Researcher: The target is a STAS/SEC14 domain-containing protein from Bacillota.

Its sequence is: MATTHGTFTMTLDSTKKVMIAFAEGLFDMDQGNAFCKAFMESARKASAYKDYSLIIDVKGVRPTSPEVQQALGQAMALYASKDFTFKKRFMTKLASAITQSQVVRLSKNVPGFSDCVTFVDTKEEALSKI

The starting minibinder is: SRRAAERAQVEELLRLGRNERRSKGVSDAEVDAAIDSFYAQFDGSEFANDAEFNAFLDYVVLKMQQLIIKQEEANQ

Computed backbone of the complex, before any changes:
């Protein structure tokens, strides 16, 4: 099986009025920082339209280090940030049950996360709820 | 009690990862040794607050994921 080095894309879909932040693979801190920077740039653009929803599609992401695990909370703060305007916000559950348990635990310490970000099983589920 | 609830969370965390570990072929011996070590560390510790206990849970997650990643690399 090929190495699943972390990768990500940001997509703005003007037909569906959605920003999709997609990531997968083994993330280290450099990749995590690049993702967060790209996310902020894309979210700022999407927010200008006022009518976009946000889908965080991270089902396949695998953190590789204690630093990356610690940064998960910071990423979730970006997803819930009131600096960006989104009608609805969704985050896919991670495929790893043990990591998803960690994500849920961390999300309880992110102000406003549970009020504005909804966990879904797949990107398709999120799209059906926009 | 708080200690009983903490122990139950560790047990549930280890249970959640069982299917993934088995599907990747992580040896029972490595899993058992890691689990024994987690319980020994839990039994030998007293967590002053939720943040200390959460750090222990983060450590458990990290070590279990490292076992899976190591096994995936060996399978290639």
């Amino acid at each position: 099986m090929a190495t699943t080095h972390g990768t990500f894309t940001m997509t703005l879909d003007s037909t569906k009025k959605v920003m999709i932040a997609f990531a997968e693979g083994l993330f280290d801190m450099d990749q995590g920082n690049a993702f967060c920077k790209a996310f902020m740039e894309s979210a700022r653009k999407a927010s200008a339209y006022k009518d976009y929803s946000l889908i965080i599609d991270v089902k396949g992401v695998r953190p590789t280090s204690p630093e990356v695990q610690q940064a998960l909370g910071q990423a979730m703060a970006l997803y819930a940030s009131k600096d960006f305007t989104f009608k609805k916000r969704f985050m896919t559950k991670l495929a790893s049950a043990i990591t998803q348990s960690q994500v849920v635990r961390l999300s309880k310490n992110v102000p406003g996360f549970s009020d504005c970000v909804t966990f879904v099983d797949t990107k398709e589920e999120a799209l059906s709820k926009i | 009690s708080r200690r009983a609830a903490e122990r139950a969370q560790v047990e549930e965390l280890l249970r959640l990862g069982r299917n993934e570990r088995r599907s990747k072929g992580v040896s029972d011996a490595e899993v058992d040794a890691a689990i024994d070590s987690f319980y020994a560390q839990f039994d030998g510790s007293e967590f002053a607050n939720d943040a200390e206990f959460n750090a222990f849970l983060d450590y458990v997650v990290l070590k279990m994921q490292q076992l899976i990643i190591k096994q995936e690399e060996a399978n290639q």

Modeller: Every structure and outcome here is computed, with binding judged from predicted interfaces rather than measured.

Researcher: What does D43E/V61I/Q65L do to the binder?

Modeller: The calculation favors it, so it becomes the best design so far. In binder helix 3, Leu65 trades glutamine's hydrogen bonds to target Ser96 and Thr99 for packing on Thr64, while still touching Ile98. Ile61 keeps valine's contact with target Gln102 but loses Ile98, and Glu43 lies away from the interface. Binder Glu20, in helix 1, gains hydrogen bonds to the backbone of target Ala97 and Ile98. That anchoring and the more hydrophobic contact may both help.

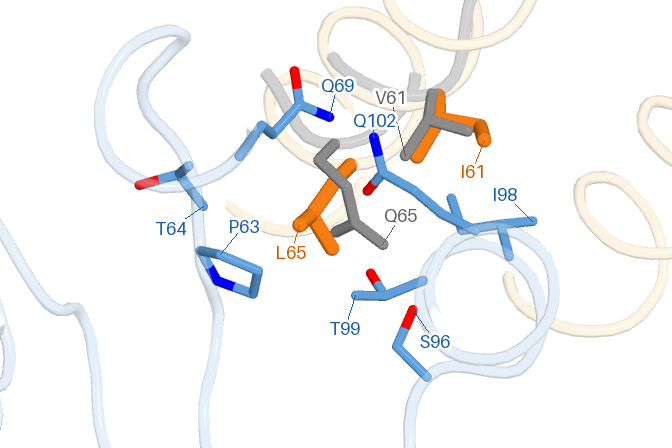
V61I/Q65L near target Thr64, Ile98 and Gln102, with old side chains gray, new ones orange and target residues blue. Dashes in these pictures mark polar contacts in a single prediction; some don't hold up in repeat predictions, and the text doesn't count them.

Researcher: What about E20D/M64I/E72Q?

Modeller: It is strongly disfavored, and no reliable complex emerges. Aspartate may be too short for Glu20's hydrogen bonds to the target's Ser96 to Ile98 stretch. Glutamine removes the charge behind Glu72's salt bridge with target Arg62, and branched isoleucine replaces the flexible Met64 that rests on target Ile98.

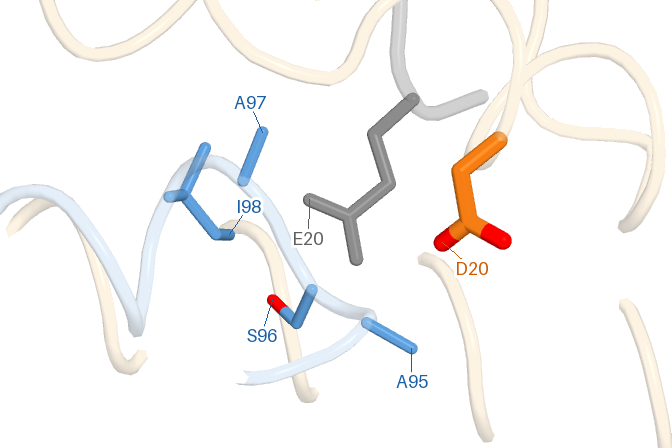
E20D, overlaid on the earlier pose, beside target Ser96, Ala97 and Ile98.

Researcher: How does F38Q/G44A/E46T/V60L compare?

Modeller: This round is favored and becomes the best design so far. None of these positions touches the target steadily, before or after, and binder Ile69 loses a contact with target Arg62, so contacts don't explain the gain. Alanine and leucine suit helices better than glycine and valine, which might steady the binder.

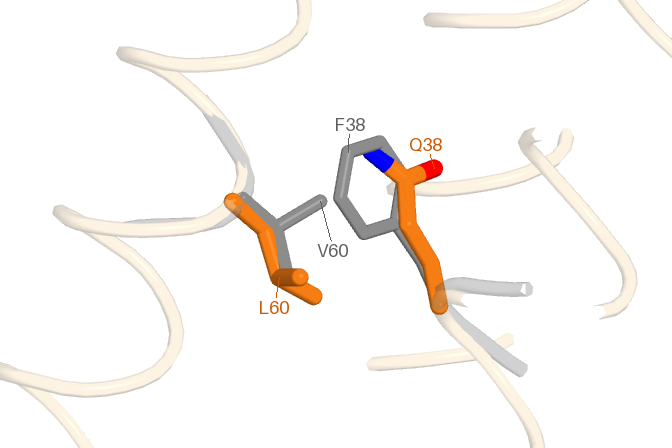
F38Q/V60L, with no target residue close enough to draw.

Researcher: And E20I/L62W/L65Y?

Modeller: The calculation strongly disfavors it, leaving the binding mode uncertain. Isoleucine cannot make Glu20's side-chain hydrogen bonds. Binder Leu62 lies against target Thr64, Ser65, Pro66 and Gln69, and Leu65 against Ile98, so large rings may crowd those spots.

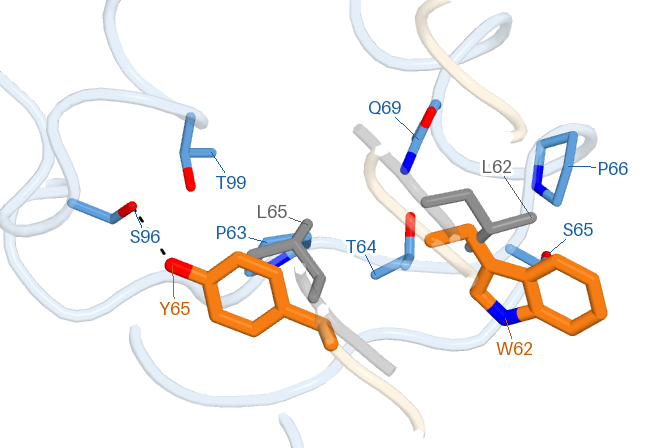
L62W/L65Y near target Thr64, Ser65, Pro66 and Gln69.

Researcher: Where does N54E/L57D/D58Y/I69E land?

Modeller: Far below the best design so far, without a dependable pose. Binder Asn54 and Leu57 pack against target Arg105, while Asp58 forms a salt bridge with it and hydrogen-bonds to Gln102. New acids nearby may be poor substitutes for that arrangement. Glu69 also puts a charge where isoleucine touches hydrophobic target Leu26.

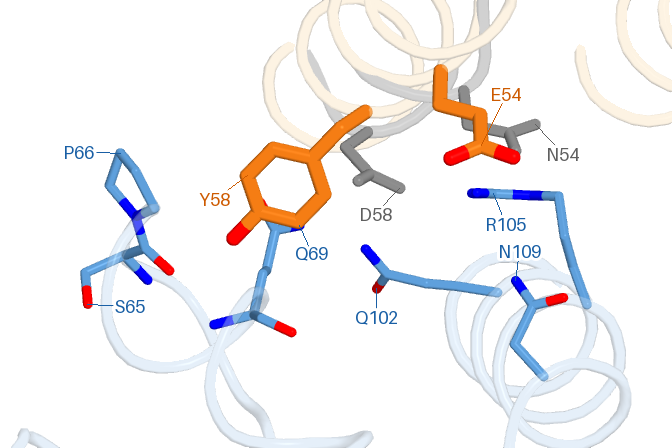
N54E/D58Y, superimposed on the earlier pose, near target Gln102 and Arg105.

Researcher: What happens with N54Y/I61N/Q76F?

Modeller: It is disfavored, though it keeps a pose. Tyr54 still packs on target Arg105, and Phe76 settles against Met1, which glutamine only grazes. Asn61 adds hydrogen bonds to target Arg105 and the Ile98 backbone, but binder Leu13 loses its contact with Ile98. Perhaps the new bonds don't repay the cost of taking a polar group out of water.

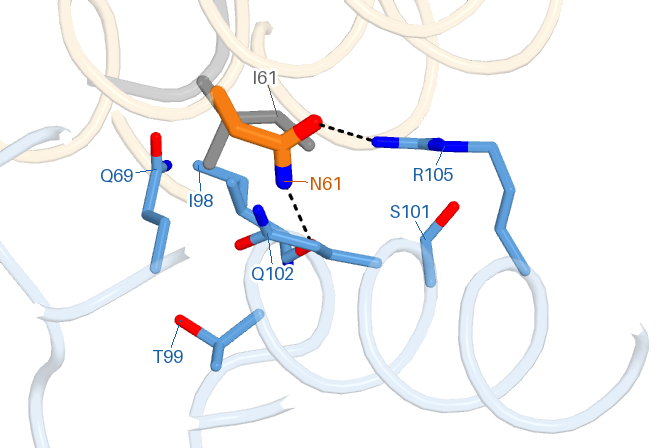
I61N among target Ile98, Gln102 and Arg105.

Researcher: Is E20S/I68E/Q76W any different?

Modeller: This one is heavily disfavored, with no trustworthy placement. Serine probably cannot span the distance Glu20 covers to the target backbone. Binder Ile68 only brushes target Arg62 and Ile98, and Gln76 is similarly peripheral, so position 20 is the likeliest cause.

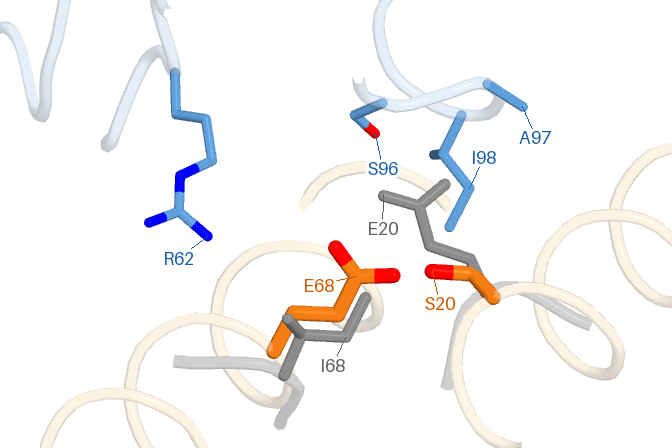
E20S/I68E near target Arg62, Ser96 and Ile98.

Researcher: What does E20A/L65I/E73D give?

Modeller: A design the calculation strongly disfavors. Ala20 has no steady target contact, so glutamate's hydrogen bonds are gone. Ile65 only skims target Pro63, Ile98 and Thr99, whereas leucine packs on Ile98. Position 73 makes no lasting contact either way. The loosening at 20 and 65 could each contribute.

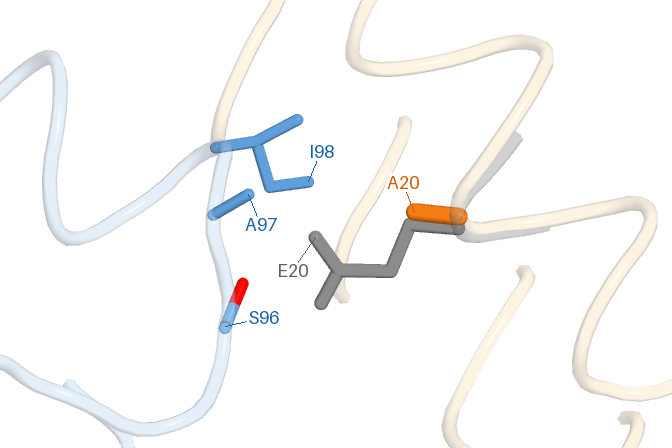
E20A facing target Ser96, Ala97 and Ile98.

Researcher: How about E20F/I61S/L65Q/Q76Y?

Modeller: It is also strongly disfavored, and its pose is unresolved. Phenylalanine lacks Glu20's hydrogen-bonding group, while Ser61 and Gln65 replace hydrophobic side chains resting on target Gln102 and Ile98. The starting binder docks with Gln65, so that edit alone seems unlikely to explain the loss.

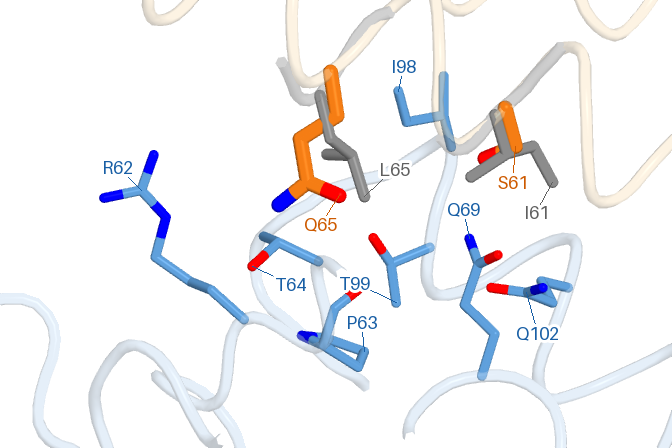
I61S/L65Q, placed on the earlier pose, near target Ile98 and Gln102.

Researcher: What comes of L16M/N54D/D58E?

Modeller: The edits look mild, yet they are sharply disfavored and give no convincing complex. Glu58 keeps the charge, but its extra length may misalign the bonds aspartate makes to target Gln102 and Arg105. Asp54 adds another acid beside that arginine, while binder Leu16 has only glancing contact to lose.

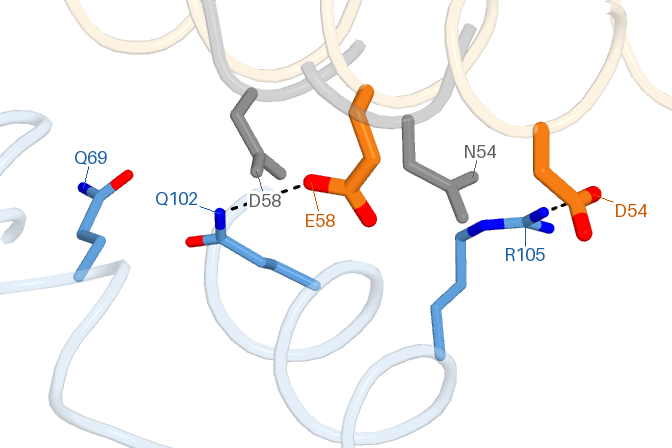
N54D/D58E beside target Gln69, Gln102 and Arg105.

Researcher: And L13E/D58L/I61L/E73K?

Modeller: The calculation goes strongly against it and settles on no pose. Glu13 brings a charge to where leucine covers target Ile98, and Leu58 can form neither aspartate's salt bridge nor its side-chain hydrogen bond. Any effect of reshaping position 61 or reversing the charge at 73 is hidden among these.

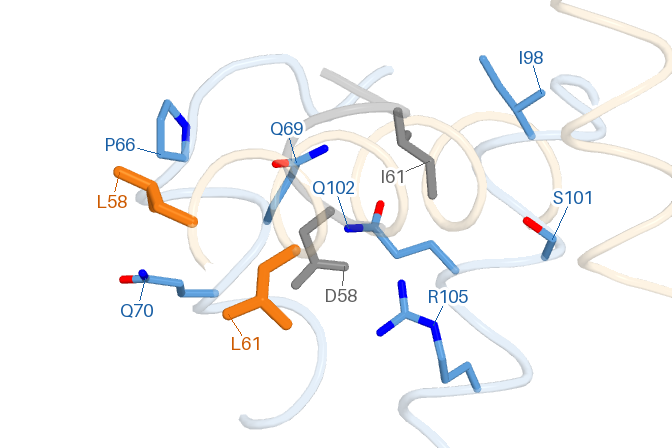
D58L/I61L, overlaid on the earlier pose, near target Gln102 and Arg105.

Researcher: How does L13F/L16F/D58E/I69K fare?

Modeller: It is strongly disfavored, with no reliable docking. Phenylalanines may crowd binder helix 1 against target Ile98, and Lys69 replaces hydrophobic packing on target Leu26 with a charge. D58E recurs with different partners, which raises suspicion without isolating it.

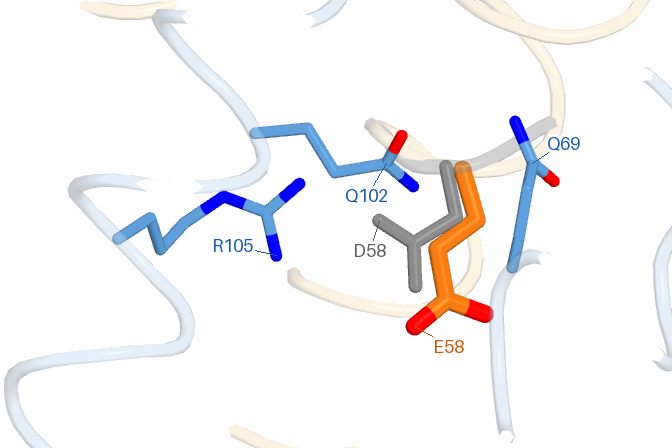
D58E, set on the earlier pose, beside target Gln102 and Arg105.

Researcher: What is the verdict on N54M/I68V/E72K?

Modeller: Strongly disfavored, and the binder's placement is uncertain. Lys72 puts a positive charge where glutamate pairs with target Arg62, so repulsion is plausible. Met54 changes the packing on target Arg105, and Val68 trims a side chain at the interface's edge.

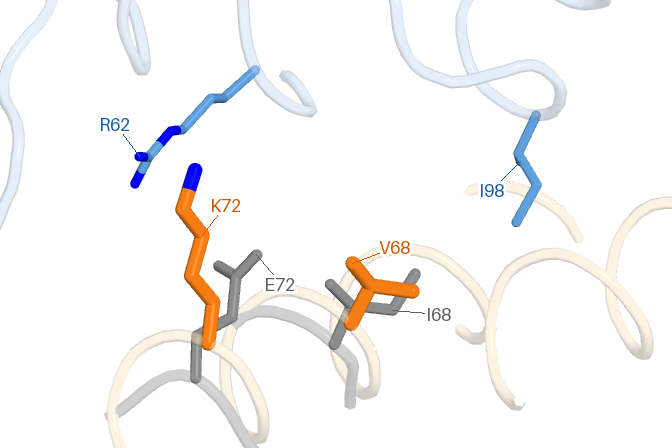
I68V/E72K near target Arg62 and Ile98.

Researcher: What about L13A/L16S/E20M/L62N?

Modeller: The calculation disfavors it by a wide margin and offers no firm pose. Smaller residues at 13 and 16 reduce the hydrophobic surface facing target Ile98, and methionine has length but no carboxylate to replace Glu20's. Asn62 also makes the contact around target Pro66 polar.

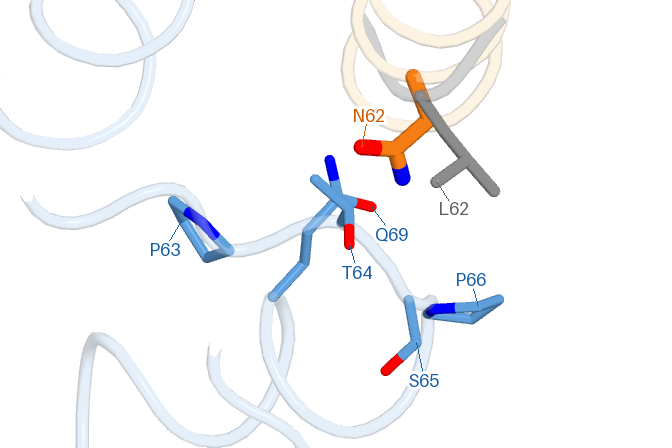
L62N, superimposed on the earlier pose, by target Thr64, Ser65, Pro66 and Gln69.

Researcher: How does L65F/I68L/Q76N turn out?

Modeller: It is strongly disfavored, although a pose remains. Phe65 packs on target Arg62 and Thr99 instead of Ile98, while positions 68 and 76 stay marginal. Binder Asn54 loses target Arg105, and binder Leu62 loses target Ser65, suggesting that the ring may shift helix 3.

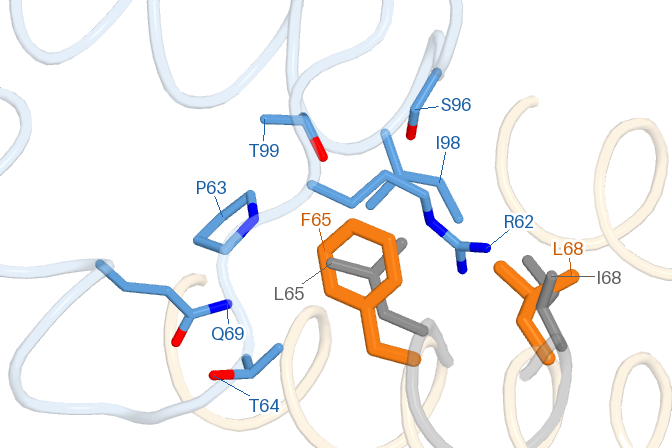
L65F/I68L near target Arg62, Ile98 and Thr99.

Researcher: And R21M/D28E/Y39M?

Modeller: The calculation favors this round, making it the best design so far. These positions in binder helices 1 and 2 have no steady target contact in either form. Elsewhere, binder Asp58 gains a backbone hydrogen bond with target Gln69 and Leu65 reaches Pro63, while Glu20 stops packing on Ile98 but keeps its hydrogen bonds. The effect seems indirect, and no single edit can be credited.

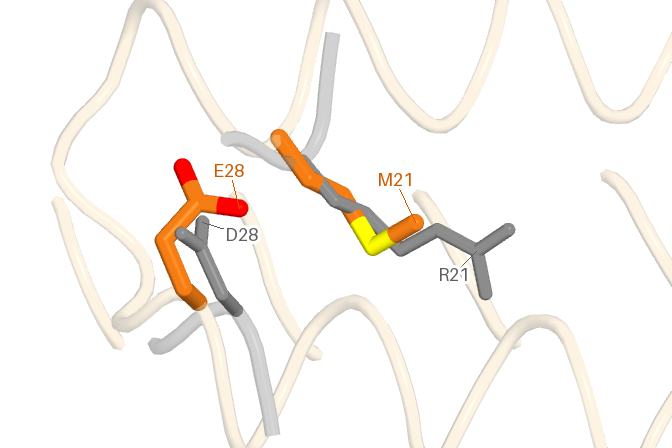
R21M/D28E, with no target residue near enough to show.

Researcher: What does L13R/E20N/Q76N do?

Modeller: Against the new best, it is strongly disfavored and yields no credible pose. Asn20 is shorter than glutamate and neutral, probably a poorer partner for the backbone of target Ala97 and Ile98. Arg13 puts a charge beside Ile98, and Asn76 shortens a side chain that now hydrogen-bonds to target Thr3.

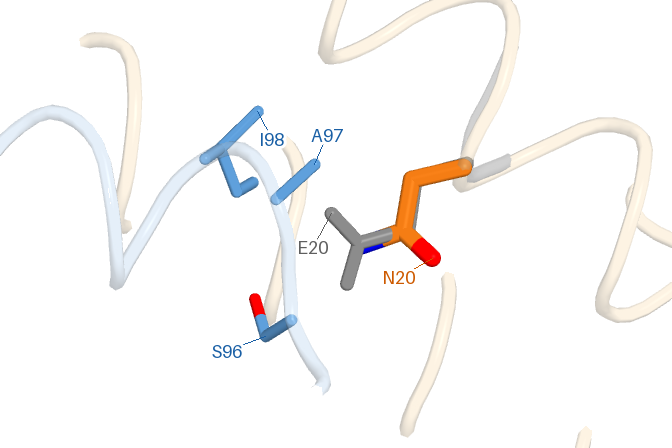
E20N, laid over the earlier pose, beside target Ser96, Ala97 and Ile98.

Researcher: How does N54D/D58W/L65S compare?

Modeller: It is disfavored. Asp54 takes over the salt bridge to target Arg105, and binder Gln9 hydrogen-bonds to that arginine too. Trp58 spreads across target Pro63, Pro66, Gln69 and Gln102, with hydrogen bonds to the Ser65 and Pro66 backbone. However, serine at binder position 65 hardly reaches Ile98. The new contacts apparently don't make up for losing Asp58 and Leu65.

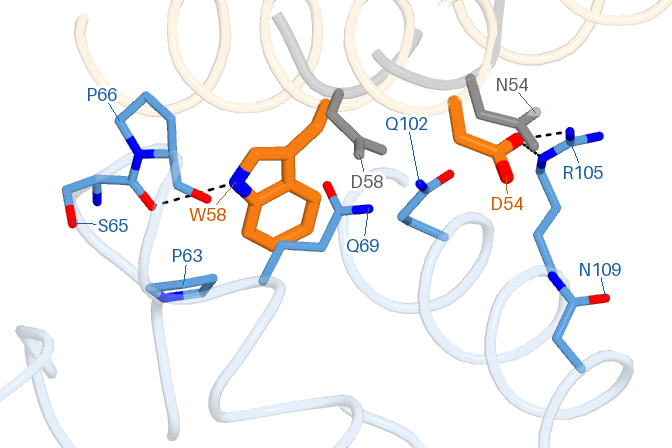
N54D/D58W near target Pro66, Gln69, Gln102 and Arg105.

Researcher: Which design is best overall?

Modeller: The one combining D43E/V61I/Q65L, F38Q/G44A/E46T/V60L and R21M/D28E/Y39M. The calculation strongly favors it over the start, and its predicted interface is confident.

Its sequence is: SRRAAERAQVEELLRLGRNEMRSKGVSEAEVDAAIDSQMAQFEASTFANDAEFNAFLDYLILKMLQLIIKQEEANQ

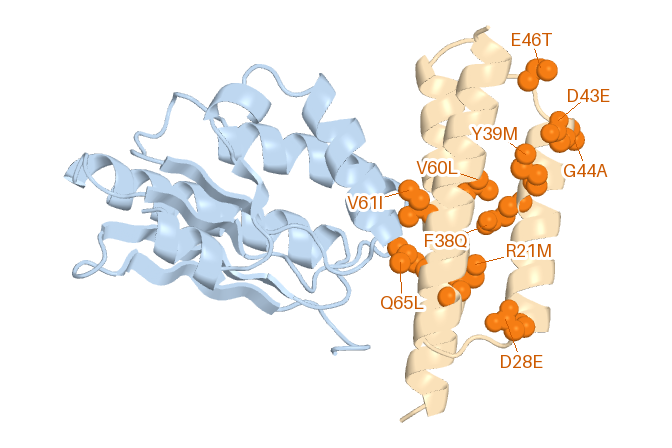
The final complex, with the target pale blue, the binder pale orange and side chains that differ from the start as orange spheres.

Researcher: What does this target want from a binder?

Modeller: The predictions favor a hydrophobic patch around target Ile98, supplied by binder Leu13, Ile61, Met64 and Leu65, with Leu62 against target Pro66 and Ile69 against Leu26. They also favor well-placed acids around that patch: Glu20 for target Ser96 and the Ala97 and Ile98 backbone, Asp58 for Gln102 and Arg105, and Glu72 for Arg62. Binder Asn54 and Leu57 add packing on Arg105.

Every design replacing one of those acids is disfavored, even when the charge is kept. So are those putting charges, small polar residues or bulky rings into the hydrophobic positions, and extra hydrogen bonds don't guarantee a gain. Since edits always come in groups, these single-position preferences are inferences. The predictions favor preserving this interface, keeping side chains aliphatic at 61 and 65, and seeking further gains at positions that don't touch the target.